The target is the Thoeris anti-defense 2-like domain-containing protein.

Target sequence: MNYGQAIEGMKRGGAARRTVGSLVRIVERGTPLEYIEIVEAGVGRKPYVPTVADQLAEDWQIAQAPVKVVAA

Starting nanobody, numbered sequentially rather than by an antibody scheme: QVQLVESGGGLVQAGGSLRLSCTASGYTGPFTAMAWYRQAPGKERELVAAINLYGRTNYADSVKGRFTISRDNTKNTVSLQMDSLKPEDTAVYYCNARGLPPYSSEYYNFWGQGTQVTVSS

The two are predicted to dock like this:
């Protein structure tokens, strides 16, 4: 799927990745603090800044991660 | 075990300033957001200010322009600079941090024990 389809999938609670790439997901969704996070193996989690290659890519996939209710 | 420890509360005259600080320990990843809440006697706990990992902030209307939230991600510390304090700011202030483990959709939500802020006229 393309980048826009990956974004829509994440809005439905999924996580996204390219065939060779790190997992990205929307965090703090539905609040003013919302951002996209990238999970890099061995490095940790940081805000996602898409490259042009990411934005033009068509190898995006939605990972089958369960979405749970955010607890207070 | 995750612990949030607040400091900097106390008694101050109206128009004065305080700086609250909160340090988190025992969590291996960055928090997606850190925040300050407050609760006055007979009132519900309310959000005062929040900041995400990217540095975006959200303030209650009642504190905009007077309070400033900041965080130090290397120390897992969140601070609240409170200027132009009013008697209406009197409350217990609670530190809050939200974490989302890798490959999980379940947020952890952590709270401090609270610190008293009292603003006298």

All structures and outcomes here are computed predictions, and none has been confirmed by experiment.

Round 1 makes the edits S104D and S105N in the binder's CDR3 loop, and the variant scores level with the starting design, which remains the reference. D104 keeps the serine's backbone hydrogen bond to target R25, while N105 only grazes target A65 through K68. A bond made through the backbone can survive a change of side chain, which may explain the tolerance.

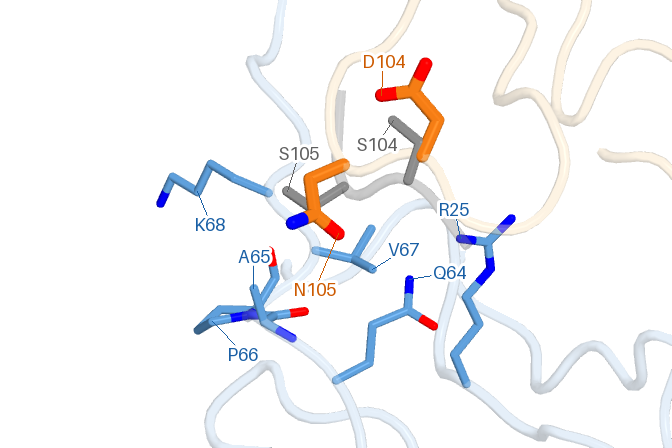
S104D and S105N beside target R25 and Q64 through K68, with old side chains in gray, new ones in orange and target residues in blue. Only one of the repeated predictions is pictured each time, with dashes for its possible hydrogen bonds; some don't hold up in repeat predictions, and the text doesn't count them.

Round 2 combines G29Y in CDR1 with P102Y, S105I and E106Y in CDR3, and predicted binding is essentially unchanged. Y29 finds no lasting partner. Y102 lies against target V39 and G44 and hydrogen-bonds to the E40 backbone, I105 meets target Q64 and pairs backbones with K68, and Y106 reaches target V70 as well as K68. These added contacts bring no evident benefit, and the edits are dropped.

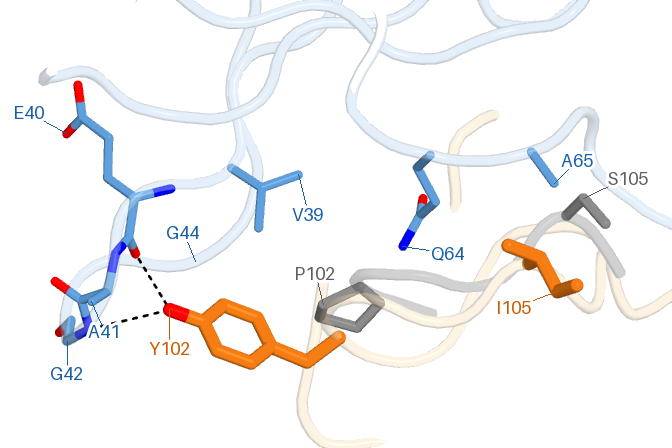
P102Y and S105I with target V39, E40, G44 and Q64.

Round 3, with A50K in CDR2 and Y107V in CDR3, underperforms in silico and is set aside. In the reference, A50 rests on target L33 and Y107 hydrogen-bonds to the backbone of target E28. The variant cannot be placed reliably on the target. A long, charged lysine may fit poorly beside a leucine, or valine may fall short of the tyrosine's reach, but the two effects cannot be separated.

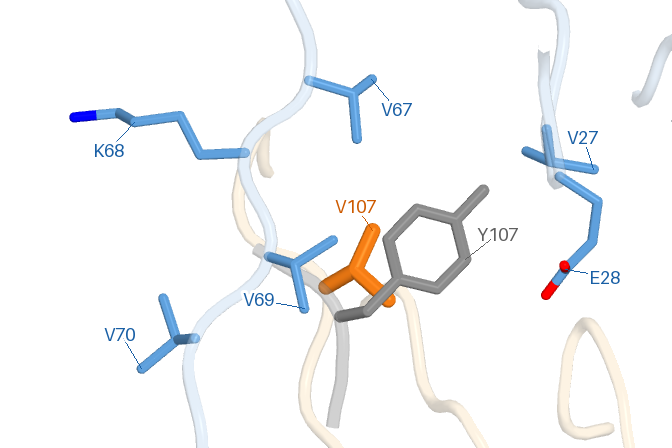
Y107V with target V27, E28 and V67 through V70.

Round 4 pairs Y27W in CDR1 with R98D in CDR3 and scores below the reference, so neither edit stays. Binder Y27 only brushes target R45, whereas R98 forms a salt bridge with target E28. The variant has no dependable modelled position, but putting a negative aspartate opposite that glutamate is a plausible cause of the decline.

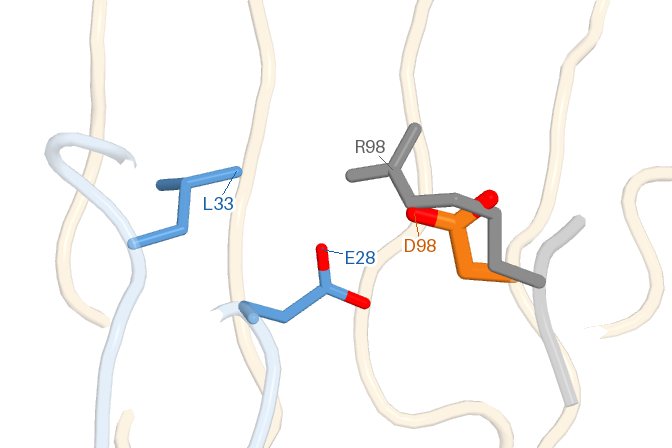
R98D with target E28 and L33.

Round 5 introduces L100M, P101E, S105D and E106Q, with no real change in predicted binding. M100 still lies against target R25, gives up V27 and adds a backbone hydrogen bond to R45. E101 makes backbone bonds to both of those arginines. D105 hardly engages the target, and Q106 loses the contact with target K68. Gains and losses may roughly cancel, and the reference stands.

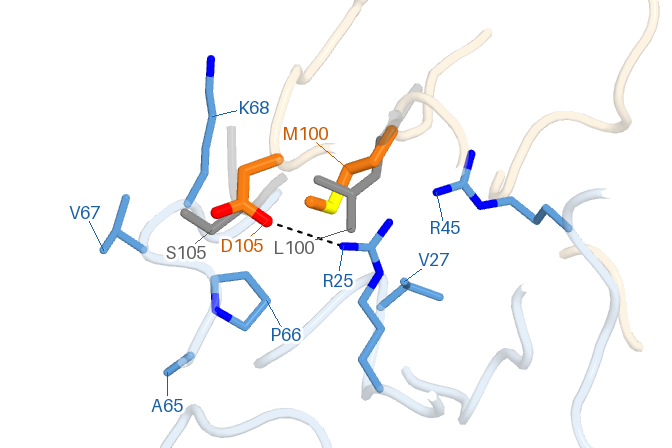
L100M and S105D with target R25, V27, R45 and A65 through K68.

Round 6 makes the single CDR3 edit G99D, which is predicted to boost binding greatly. The glycine has no stable contact, while the aspartate forms a salt bridge with R45 on a target strand. Elsewhere, binder Y37, Y54 and R98 gain packing against target A72, Y35 and E28 respectively, while target R25 loses its packing with binder L100 and its bond to S104. The gain belongs to this one edit, most likely because it gives an arginine already at the interface an opposite charge to pair with. The G99D design becomes the reference.

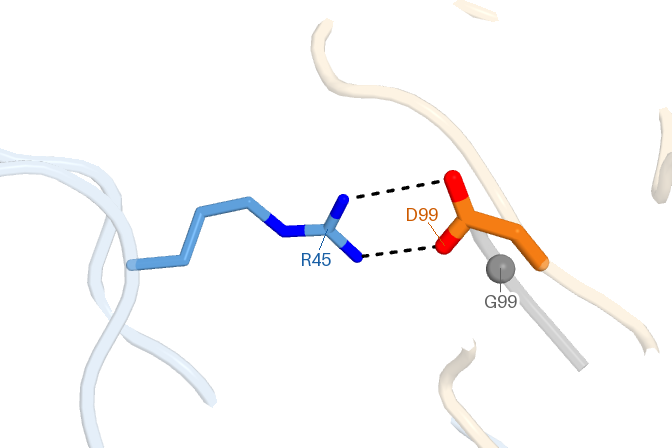
G99D with target R45.

Round 7 applies I51L and N52R in CDR2 together with D99L and S104D, and it scores far below the reference. No trustworthy complex emerges. Leucine cannot keep the salt bridge to target R45, and a bulky arginine may not fit where N52 nestles against target L33 and Y35 and bonds to the L33 backbone. Either could contribute, and all four edits are discarded.

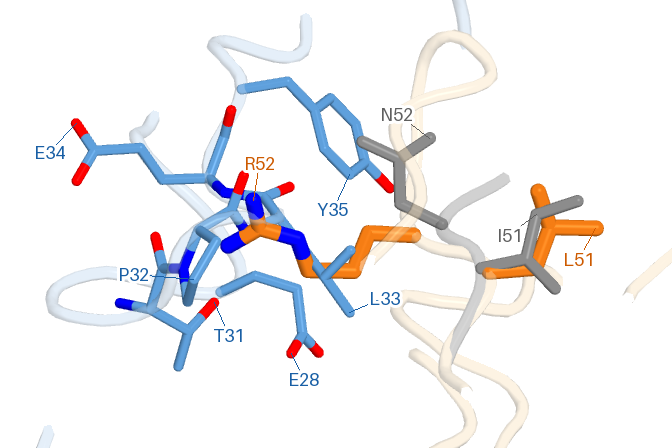
N52R and I51L, laid onto the earlier design's pose, with target E28 and T31 through Y35.

Round 8 tests N52G alone and comes out about even with the reference, which is retained. Glycine gives up the hydrogen bond and nearly all the packing, but binder R56 now lies against target L33 and bonds to the E34 backbone, perhaps compensating. The asparagine therefore looks dispensable. If position 52 contributes to the drop in round 7, added bulk or charge is a likelier reason than the missing bond.

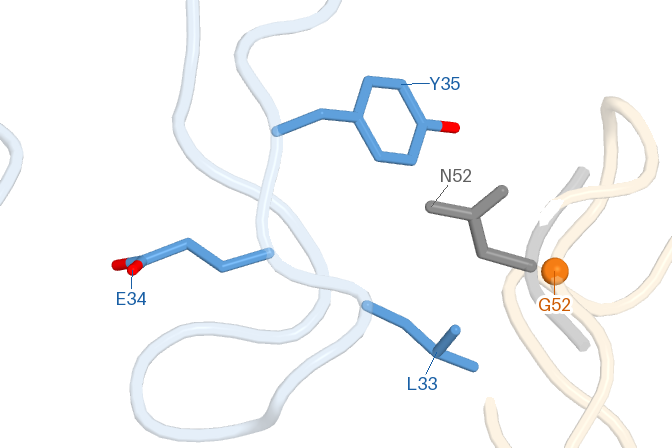
N52G with target L33, E34 and Y35.

Round 9 brings Y54F and P102D, which together are predicted to diminish binding and are not kept. F54 holds on to target Y35 and P47 but loses K46. D102 trades the proline's packing against target V39 and R45 for salt bridges with R25 and R45. Those look favorable, so the contacts do not readily explain the result. The proline's rigidity may matter, or stripping water from the aspartate may cost more than the charge pairing returns, but neither edit is tested alone.

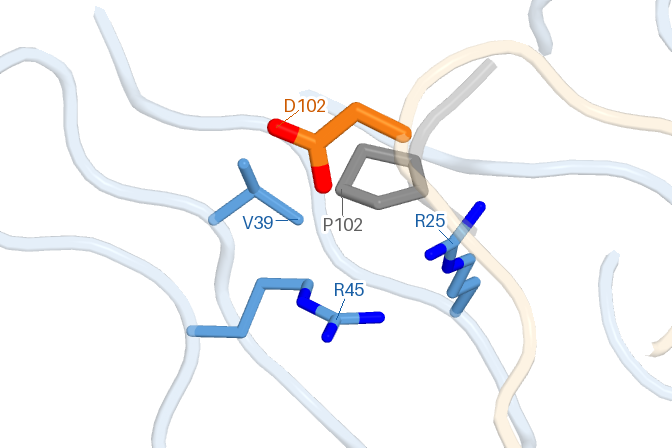
P102D with target R25, V39 and R45.

With P30I, N58D, D99A and L100V, round 10 underperforms the reference in silico. I30 and D58 preserve their predecessors' contacts with target R45 and P32 respectively. The shorter V100 lies against target R25 and keeps its backbone bond to R45, but loses the bond to R25 and the packing with V27 and V67. A99 has no lasting contact. Losing its salt bridge fits the lesson of round 6, though the other edits may share responsibility. The reference is unchanged.

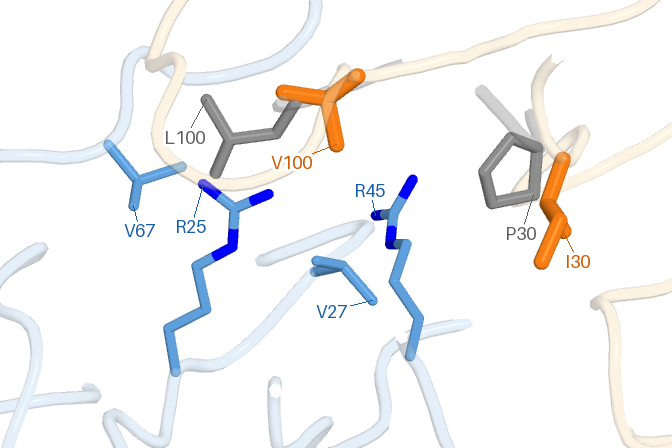
L100V and P30I with target R25, V27, R45 and V67.

Round 11 repeats N58D, D99A and L100V, this time with S105P, and scores far below the reference. The variant has no convincing placement and is rejected. S105 only skims target V67 and K68, but proline restricts the backbone and could distort a loop already deprived of its bridge to target R45. P30I is also absent this time, so the steeper fall cannot be assigned to proline alone.

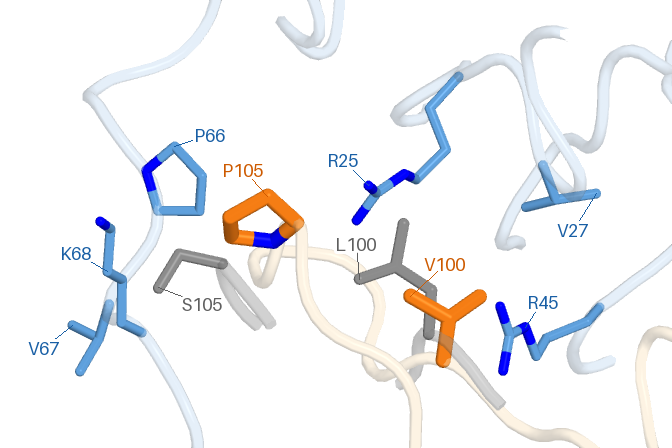
L100V and S105P with target R25, V27, R45 and P66 through K68.

Round 12 makes T32F, A50L, R98H and P102D, and predicted binding falls sharply, so none is carried forward. In the reference, T32 in CDR1 sits among target V27, E28 and Y35 and hydrogen-bonds to E28, the same glutamate that pairs with binder R98. Phenylalanine cannot make that bond, histidine is mostly uncharged, and leucine may crowd target L33. With no reliable structure for the variant, these remain possible causes only.

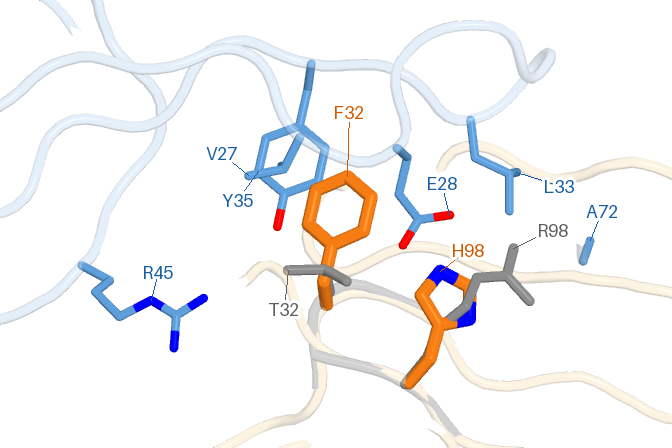
T32F and R98H, laid onto the earlier design's pose, with target V27, E28, L33 and Y35.

Round 13 tests R98M by itself, and it underperforms heavily in silico, with no credible bound arrangement. Methionine offers a long, flexible chain like arginine's but no positive charge. This suggests that the salt bridge with target E28, more than the packing against it, is what position 98 contributes, in agreement with rounds 4 and 12. R98 stays.

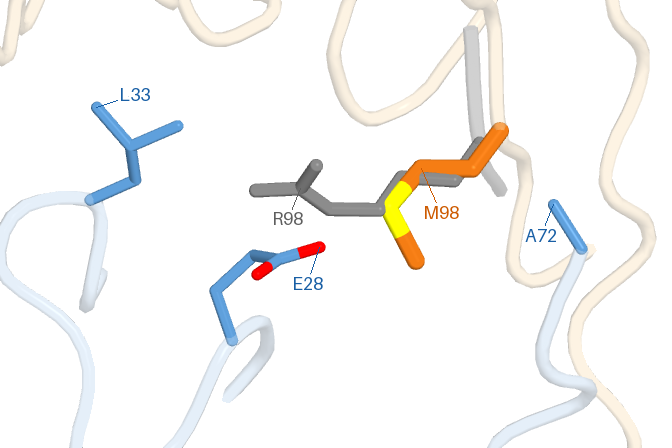
R98M with target E28, L33 and A72.

Round 14 combines Y54I, Y103D, S104G and S105Y, and it outperforms the reference in silico. I54 keeps nonpolar contact with target Y35 and P47 while losing K46. D103 gives up the tyrosine's contact with target L23, G104 loses a backbone bond to target Q64, and Y105 only grazes target P66 and K68. Meanwhile, binder L53 gains packing with target P47, N58 gains it with target L33, and R56 bonds to the backbone of target E34. CDR2 may be seating better, though no single edit can take the credit. All four join G99D in the new reference.

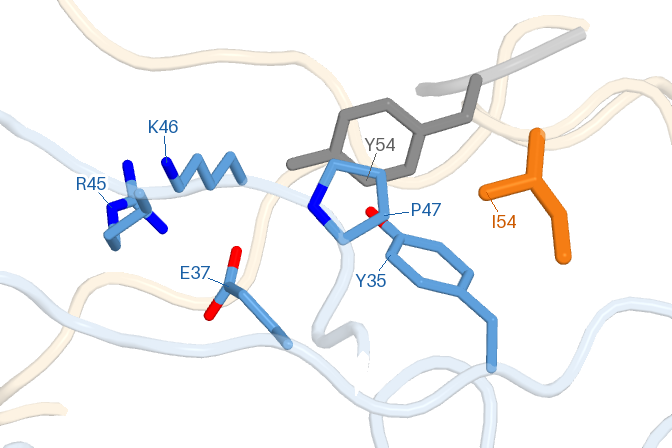
Y54I with target Y35, E37, R45, K46 and P47.

Round 15 makes L53E in CDR2 and scores on a par with the reference. The glutamate retains the leucine's packing against target Y35 and P47 and adds a hydrogen bond to Y35, but it also sits near the negative charge of target E37. Repulsion may offset the new bond, and the leucine is kept.

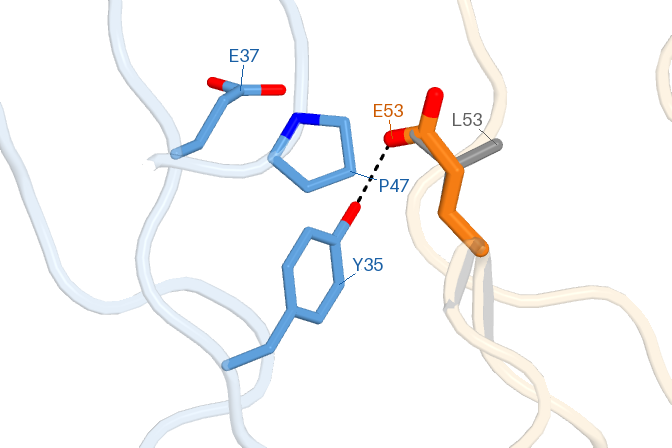
L53E with target Y35, E37 and P47.

In round 16, D103S and G104S are predicted to boost binding, and both are adopted. Where D103 has no stable partner, S103 makes a backbone-to-backbone hydrogen bond with target V67, while the restored S104 lightly touches target P66. Binder P102 also pairs backbones with V67 and gains packing against target R25 and V69. In exchange, L100 loses packing with target R25 and V67, and P101 loses its bond to R25. Because the new bonds involve the main chain, the two edits probably act through the shape of the loop.

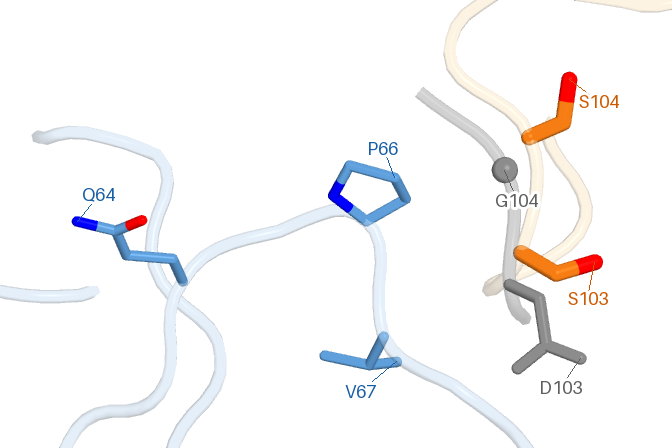
D103S and G104S with target Q64, P66 and V67.

The round 16 design is the best overall and scores far above the start, from which it differs by Y54I, G99D, Y103S and S105Y. Its interface is predicted with confidence.

Final sequence: QVQLVESGGGLVQAGGSLRLSCTASGYTGPFTAMAWYRQAPGKERELVAAINLIGRTNYADSVKGRFTISRDNTKNTVSLQMDSLKPEDTAVYYCNARDLPPSSYEYYNFWGQGTQVTVSS

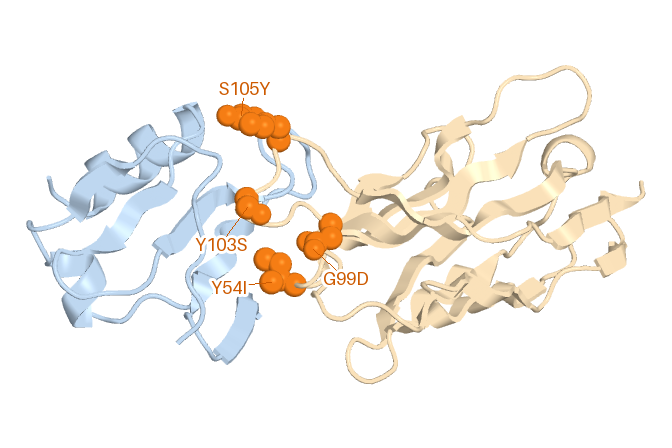
The whole final complex, with the target in pale blue, the binder in pale orange and the side chains that differ from the start as orange spheres.

Above all, the predictions favor two neighboring, opposite charges in the binder's CDR3: arginine at 98 for target E28 and aspartate at 99 for target R45. Each is supported by a single-edit comparison, and D99 is favored even though it ends up near target E37. Binder T32, A33 and Y107 also surround target E28, suggesting a preference for a small hydrogen-bonding residue at 32 and a long-reaching one at 107, although both are changed only alongside other edits.

In CDR2, the favored design covers target P32, L33, Y35 and P47 with a small A50, compact polar N52 and N58, and nonpolar L53 and I54, while R56 bonds to the target backbone. This surface has some latitude, accepting glycine at 52 or glutamate at 53. Further along CDR3, the backbone appears to do much of the work: L100 bonds to target R25 and R45, and P102 and S103 pair with target V67.

The predictions argue against removing either charge at 98 or 99. Less directly, they disfavor bulky residues at 32 and 50, arginine at 52, aspartate at 102 and proline at 105, all seen only in combinations. Extra contacts, even salt bridges, are not by themselves a reason to expect stronger binding.